A proline on a loop, next to a helical face of methionines, phenylalanines and acidic residues, marks this site on a bacterial DinB-like domain-containing protein.

Target sequence: MSQRVDDIVKRFRSLSDEVIAFVESLSDEDWTRVCEWEQWTVGVTARHLGAGHFAIFSMTDMIVRGEELPQLTMDQVNEMSKEDARAHADCTKEEALEYLRTNSARMAEFISALSDDDLDRKSHMPAFGGEFTSEQFMEFIIFENAVQHFNSMKAAVAI

The starting design is an 87-residue minibinder: MRRRRIADLSQEEFRRFVEELAEAGGLSDEAFDRYVAGISPKDEFAVQRFLFKAMARASKTISDEEERKEFLDFLYRKLIYGELPPD

Structure prediction before any mutation:
């Protein structure tokens, strides 16, 4: 495992451990509070992190293998997220934790198996800035967007 | 009547579902054969990856803009719900 890969794995494990611990600590009241940015409950947002962001290895693996990604616009990605949230509005804490725990482990294993060449593999999609490397894609989805959701959840329960 | 989930399909039913998607989306027979042979419908990751591949292929092969949008909408509903169409 290269130093680049090792650093990414460590950042991801640190983030995922913190998210999981936070979700474990939520009360039933916390679960139903609304995240201002998303306009989703904390529960829906927690599930979205676990089932979506922590599962991004499925699309990232396509980049690494040189396979073309679906050519989605940001509007299409946002609409998919809204429909996903609506479809799973009744997710329980235990269901969300199962996604978070299972998919974070899968994601960490996926990252750990990458090479530096894999990190530099380029792809494109109209969403997410057009052209990007697999490393930039993970940076955007996990270390930017997932953190934005996490901060939104923390803000919602602080009230 | 409740919609059937992809995860509840037998291997034979799943193969037929993938064949129907391949025909509708212009997937190659080669890509279809390799993927069907290696996928369990109960493997959520493998099914998700297949649906992303189908969306990528449809982005290139369906020339009519409205038809392409409708097929992409259909595929991402499968990602979201994990269900077959009601009819």
């Amino acid at each position: 495992m290269s130093q680049r890969v090792d650093d990414i794995v460590k950042r991801f494990r640190s983030l995922s451990d913190e998210v999981i611990a936070f979700v474990e600590s939520l009360s039933d009241e916390d679960w139903t509070r609304v995240c201002e940015w998303e306009q989703w409950t904390v529960g829906v947002t927690a599930r979205h992190l676990g089932a979506g962001h922590f599962a991004i290895f499925s699309m990232t693996d396509m980049i690494v293998r040189g396979e073309e990604l679906p050519q989605l616009t940001m509007d299409q990605v946002n609409e998919m997220s809204k429909e996903d949230a609506r479809a799973h509005a009744d997710c329980t804490k235990e269901e969300a934790l199962e996604y978070l725990r299972t998919n974070s482990a899968r994601m960490a294993e996926f990252i750990s198996a990458l090479s530096d060449d894999d990190l530099d593999r380029k792809s494109h999609m109209p969403a997410f800035g057009g052209e990007f490397t697999s490393e930039q894609f993970m940076e955007f989805i996990i270390f930017e967007n997932a953190v934005q959701h996490f901060n939104s959840m923390k803000a919602a329960v602080a009230i | 009547m409740r919609r059937r989930r992809i995860a509840d399909l037998s291997q034979e039913e799943f193969r037929r579902f993938v064949e129907e998607l391949a025909e509708a989306g212009g997937l190659s027979d080669e890509a279809f054969d390799r993927y069907v042979a290696g996928i369990s419908p109960k493997d959520e990751f493998a099914v998700q990856r297949f649906l992303f591949k189908a969306m990528a292929r449809a982005s290139k092969t369906i020339s009519d803009e409205e038809e392409r949008k409708e097929f992409l909408d259909f595929l991402y509903r499968k990602l979201i719900y994990g269900e077959l169409p009601p009819d």

Every structure and outcome here reflects how a prediction model sees the interface, and none comes from an experiment.

Round 1 applies Gln48Ser/Arg49Lys/Ser59Gln to the binder's third helix, and the result ranks better than the start, becoming the incumbent. Ser48 keeps the hydrogen bond to target Ser58. Lys49 preserves the salt bridges to target Asp61 and Glu67 and now rests against Met62. The longer Gln59 still bonds to the backbone of target Gln71 and also reaches Pro70. The new packing may outweigh contacts lost elsewhere, but no single substitution can take the credit.

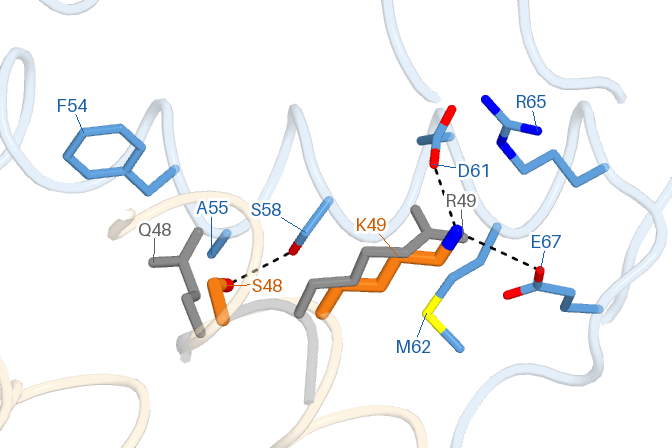
Arg49Lys and Gln48Ser near target Ser58, Asp61, Met62 and Glu67, with old side chains gray, new ones orange and target residues blue. Here and below, any dashes link polar atoms that lie close in one sampled model; the text counts only contacts that most of the models share.

Round 2 tries Glu44Ala/Ala56Phe, which scores far below the incumbent. Binder Glu44 had touched target Phe54, and Ala56 had sat against target Pro70. The model cannot place the variant reliably, so crowding of the loop by the new ring is only a guess.

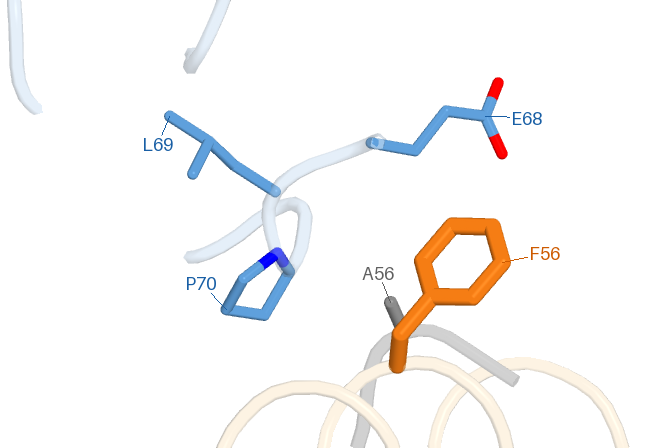
Ala56Phe beside target Glu68, Leu69 and Pro70.

In round 3, Asp43Glu/Phe45Leu/Ala56Arg is strongly disfavored by the calculation. In the incumbent, Asp43 pairs with target Arg106, while Phe45 lies across target Phe57, Ser58, Asp61 and Arg106. No dependable arrangement emerges for the variant. Losing the ring and putting a long side chain beside target Pro70 are both plausible causes.

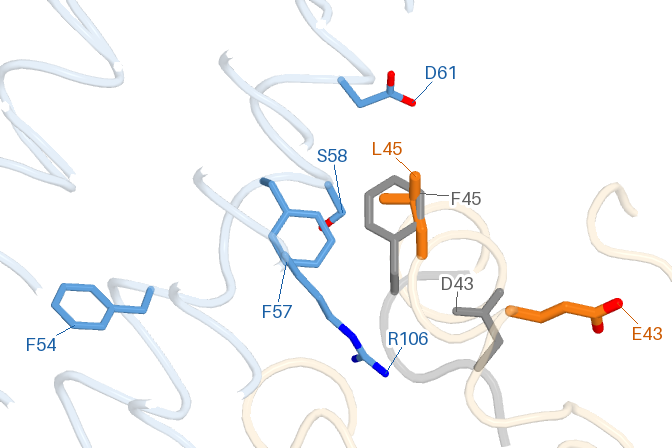
Phe45Leu and Asp43Glu near target Phe57, Asp61 and Arg106.

Round 4 brings Lys49Asn/Phe52Gln and ranks far worse. Binder Phe52 had nestled among target Ala55, Ser58, Met59, Met62 and Pro70. A polar amide probably suits that largely nonpolar patch poorly, and Asn49 lacks the charge for lysine's salt bridges. The variant's position on the target is uncertain.

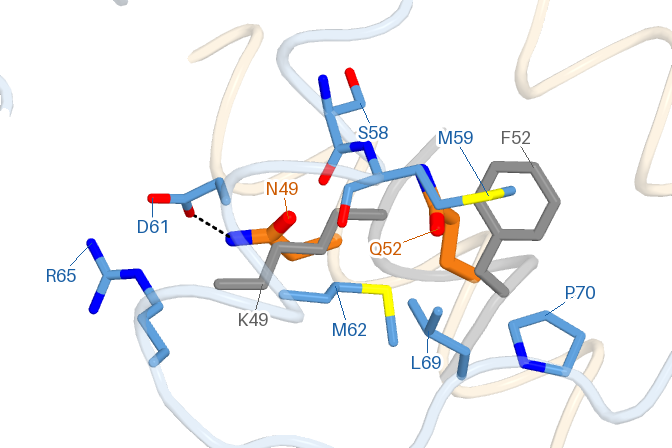
Phe52Gln and Lys49Asn near target Met59, Asp61, Met62 and Pro70.

With Phe45Gly/Lys53Asp, round 5 is predicted to bind far worse. Glycine removes the aromatic side chain altogether, and aspartate puts a negative charge where Lys53 had paired with target Glu67 and leaned on Met62. Either could hurt, though there is no trustworthy complex to inspect.

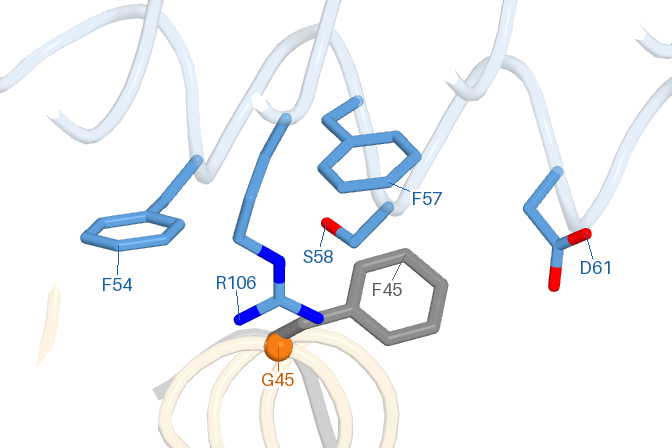
Phe45Gly, with the variant overlaid on the earlier design's pose, near target Phe54, Phe57 and Arg106.

Round 6 makes Tyr76Lys/Tyr81Glu in the fourth helix and scores above the incumbent, so both substitutions carry forward. Lys76 contacts target Met80 as the tyrosine did. Glu81 gives up Tyr81's hydrogen bond to target Glu83 and its packing on Asp84 and Ala87, while the backbone of binder Ile80 gains a hydrogen bond to target His88. Removing the rings may let this end of the helix settle differently.

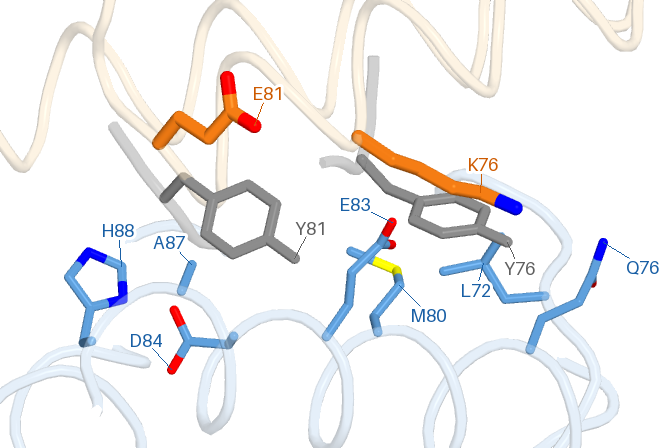
Tyr76Lys and Tyr81Glu near target Met80, Glu83, Ala87 and His88.

Round 7, Phe45Leu/Lys76Glu, ranks worse. Leu45 retains target Phe57 and Ser58 but no longer reaches Asp61. Glu76 still touches target Met80, yet the bond from binder Ile80 to target His88 disappears. Less coverage at binder position 45, or more negative charge near an acidic target helix, could be responsible.

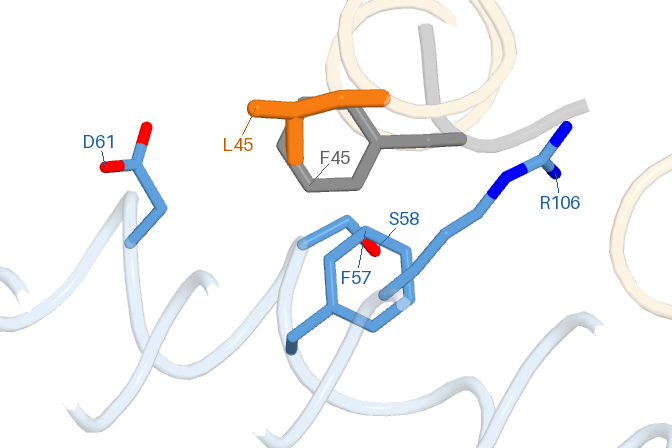
Phe45Leu beside target Phe57, Ser58, Asp61 and Arg106.

Round 8 introduces Glu19Arg/Val36Ala, which the calculation strongly favors, and this design becomes the incumbent. The positions lie in the binder's first and second helices, and neither makes lasting contact with the target before or after. Elsewhere, binder Phe45 gains packing on target Phe110, binder Ser48 on target Ala55, and binder Lys49 on target Asp61. An indirect effect through the binder's fold is possible, but the contacts do not explain so large a gain.

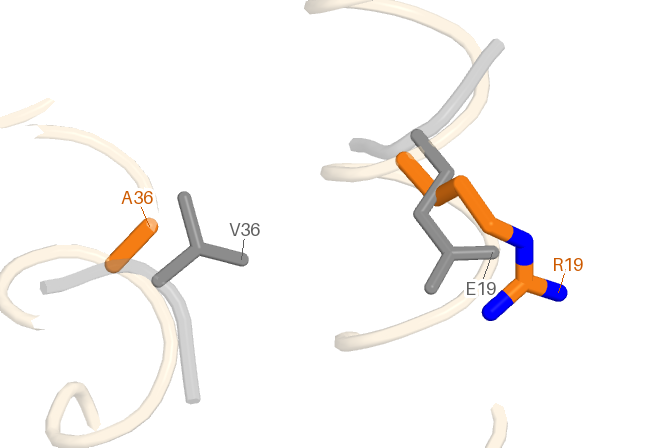
Glu19Arg and Val36Ala, with no target residue near enough to draw.

In round 9, Ala56His/Glu81Tyr scores far below the new incumbent. His56 keeps alanine's contacts with target Leu69 and Pro70 and adds a hydrogen bond to Glu68, while Tyr81 returns to target Ala87. However, binder Phe45 loses target Phe54, and binder Phe52 loses target Ile56. The larger side chains may win local contacts at the cost of shifting the phenylalanines.

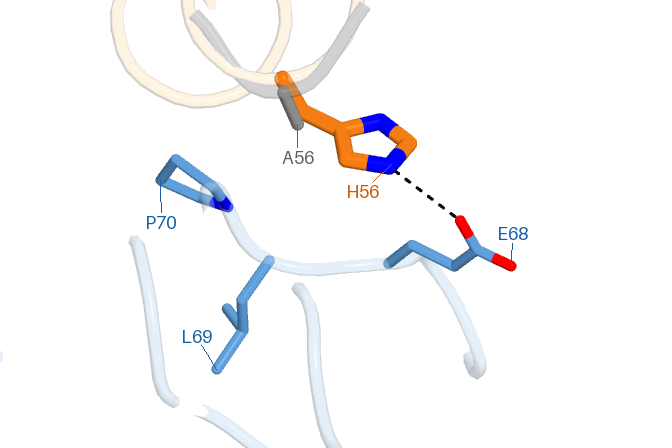
Ala56His beside target Glu68, Leu69 and Pro70.

Round 10 combines Phe45Leu/Lys49Arg/Ile80Ser and is, by the model, much less likely to bind. Leu45 misses target Phe54, Arg106 and Phe110. Arg49 pairs with target Asp61 but not Glu67, and Ser80 only grazes the target where isoleucine had packed against Glu83 and Asp84. With several regions disturbed together, the blame cannot be divided.

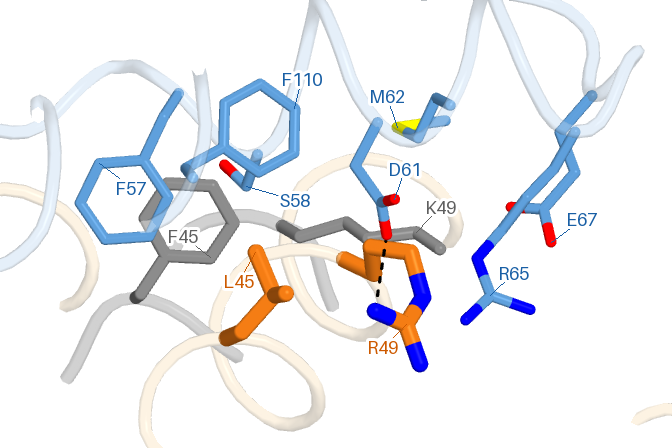
Lys49Arg and Phe45Leu near target Phe57, Asp61, Glu67 and Phe110.

Ser48Phe/Ile80Ser, in round 11, ranks far worse. Despite its size, Phe48 touches only target Ala55, as serine did. Ser80 bonds to the backbone of target Asp84, but the link to His88 is gone. Binder Phe45 also loses target Phe110, and binder Phe52 loses target Met80, suggesting less favorable nonpolar packing.

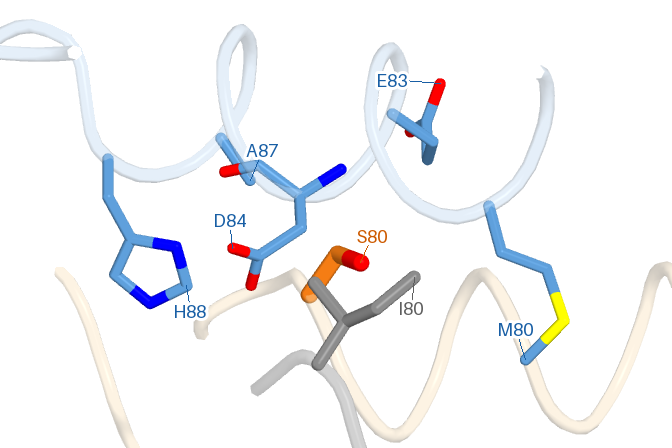
Ile80Ser near target Glu83, Asp84 and His88.

Round 12 tests Glu44Thr/Lys49Val/Phe52Tyr, and predicted binding is far worse. Binder position 44 has little contact either way. Val49 touches target Ser58 and Met62 but cannot form salt bridges. Tyr52 keeps target Met59 and Pro70 while trading Ile56 and Met80 for Met62, perhaps because its hydroxyl is awkward to bury there.

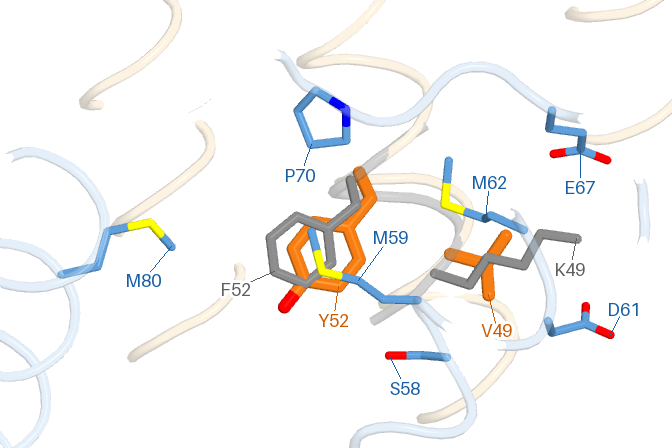
Phe52Tyr and Lys49Val near target Met59, Asp61, Glu67 and Pro70.

For round 13, Lys49Met/Gln59Tyr/Ile80Val is heavily disfavored by the calculation. Met49 has roughly lysine's reach but no charge to offer target Asp61 and Glu67. Tyr59 exchanges the bond to the backbone of target Gln71 for one to Gln76. The shorter Val80 keeps only target Glu83. New packing by binder Leu72 apparently does not compensate.

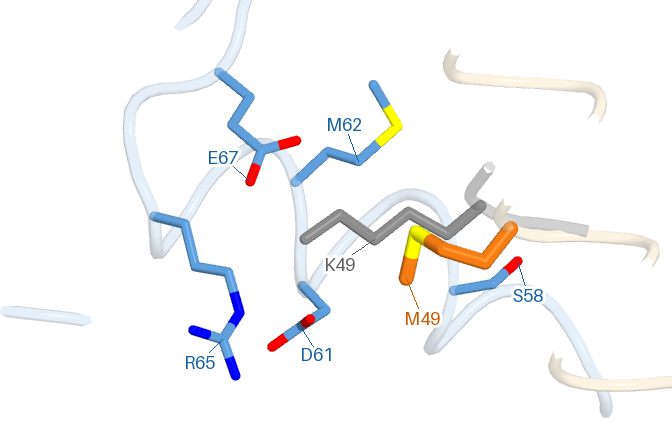
Lys49Met near target Ser58, Asp61 and Glu67.

Round 14 makes Lys49Arg/Glu81Tyr and scores below the incumbent. Both are returns to starting residues. Arg49 holds target Asp61, loses Glu67 and, like lysine, sits close to the target's positive Arg65. Tyr81 touches target Ala87, with no net benefit to the pair. The missing salt bridge may contribute.

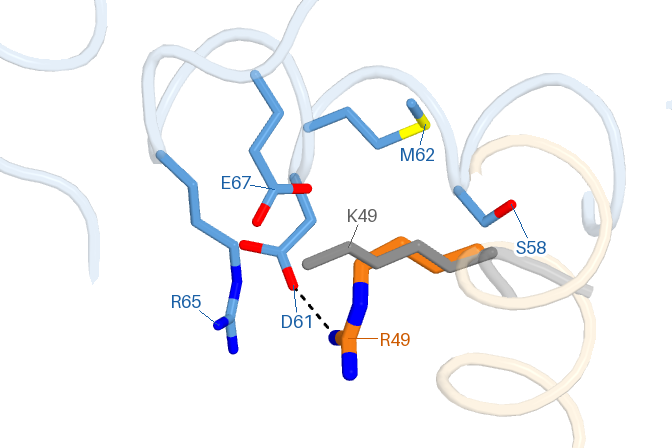
Lys49Arg among target Asp61, Met62, Arg65 and Glu67.

Round 15 pairs Lys49Arg/Ile80Ser and ranks far worse. This time Arg49 keeps the bridges to target Asp61 and Glu67, so a lost bridge cannot explain every arginine result. Ser80 still touches target Glu83 and Asp84 but lacks the backbone bond to His88. Since round 14 shares the arginine and falls less, the serine is the likelier cause of the steeper drop.

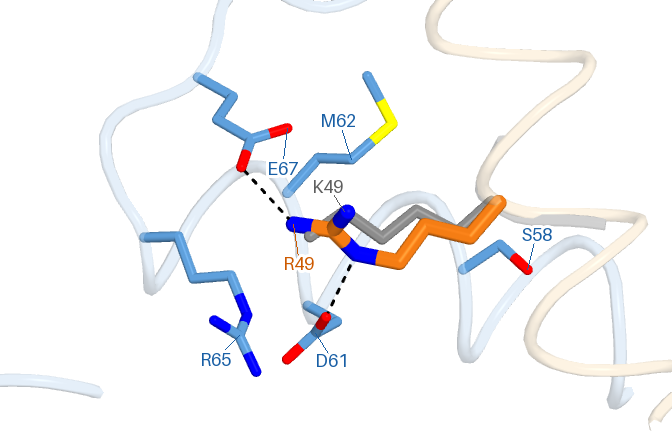
Lys49Arg beside target Ser58, Asp61, Arg65 and Glu67.

The best design overall comes from round 8 and ranks far better than the start. It carries Glu19Arg/Val36Ala/Gln48Ser/Arg49Lys/Ser59Gln/Tyr76Lys/Tyr81Glu, and its interface is predicted with confidence.

Final sequence: MRRRRIADLSQEEFRRFVRELAEAGGLSDEAFDRYAAGISPKDEFAVSKFLFKAMARAQKTISDEEERKEFLDFLKRKLIEGELPPD

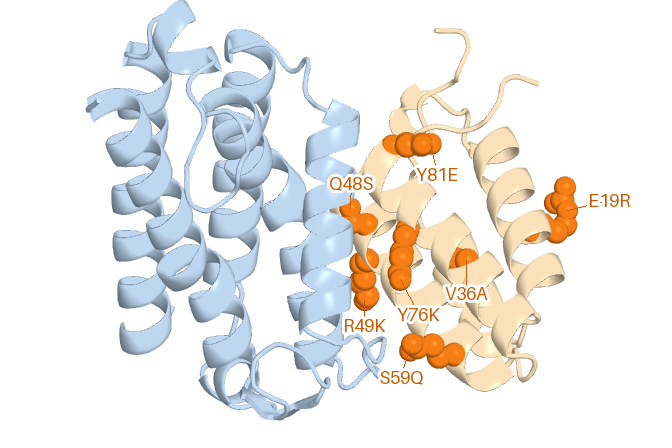
The final complex, with the target pale blue, the binder pale orange and side chains that differ from the start as orange spheres.

The predictions favor a binder whose third helix carries most of the interface, though every substitution was judged in combination with others. Phenylalanine suits position 45, against target Phe54, Phe57 and Phe110, and position 52, against target Ile56, Met59, Pro70 and Met80. Lysines at 49 and 53 complement the target's acidic Asp61 and Glu67. Positions 48 and 56 do best small, and Gln59 reaches the backbone of the target loop. On the fourth helix, the model prefers Ile80, packed against target Glu83 and Asp84 with its backbone bonded to His88, alongside Lys76 and Glu81. Away from the interface, it favors Arg19 and Ala36 together. It disfavors designs that shrink binder position 45 or 80, add polarity at 52, add bulk at 56, or remove the positive charge at 49 or 53.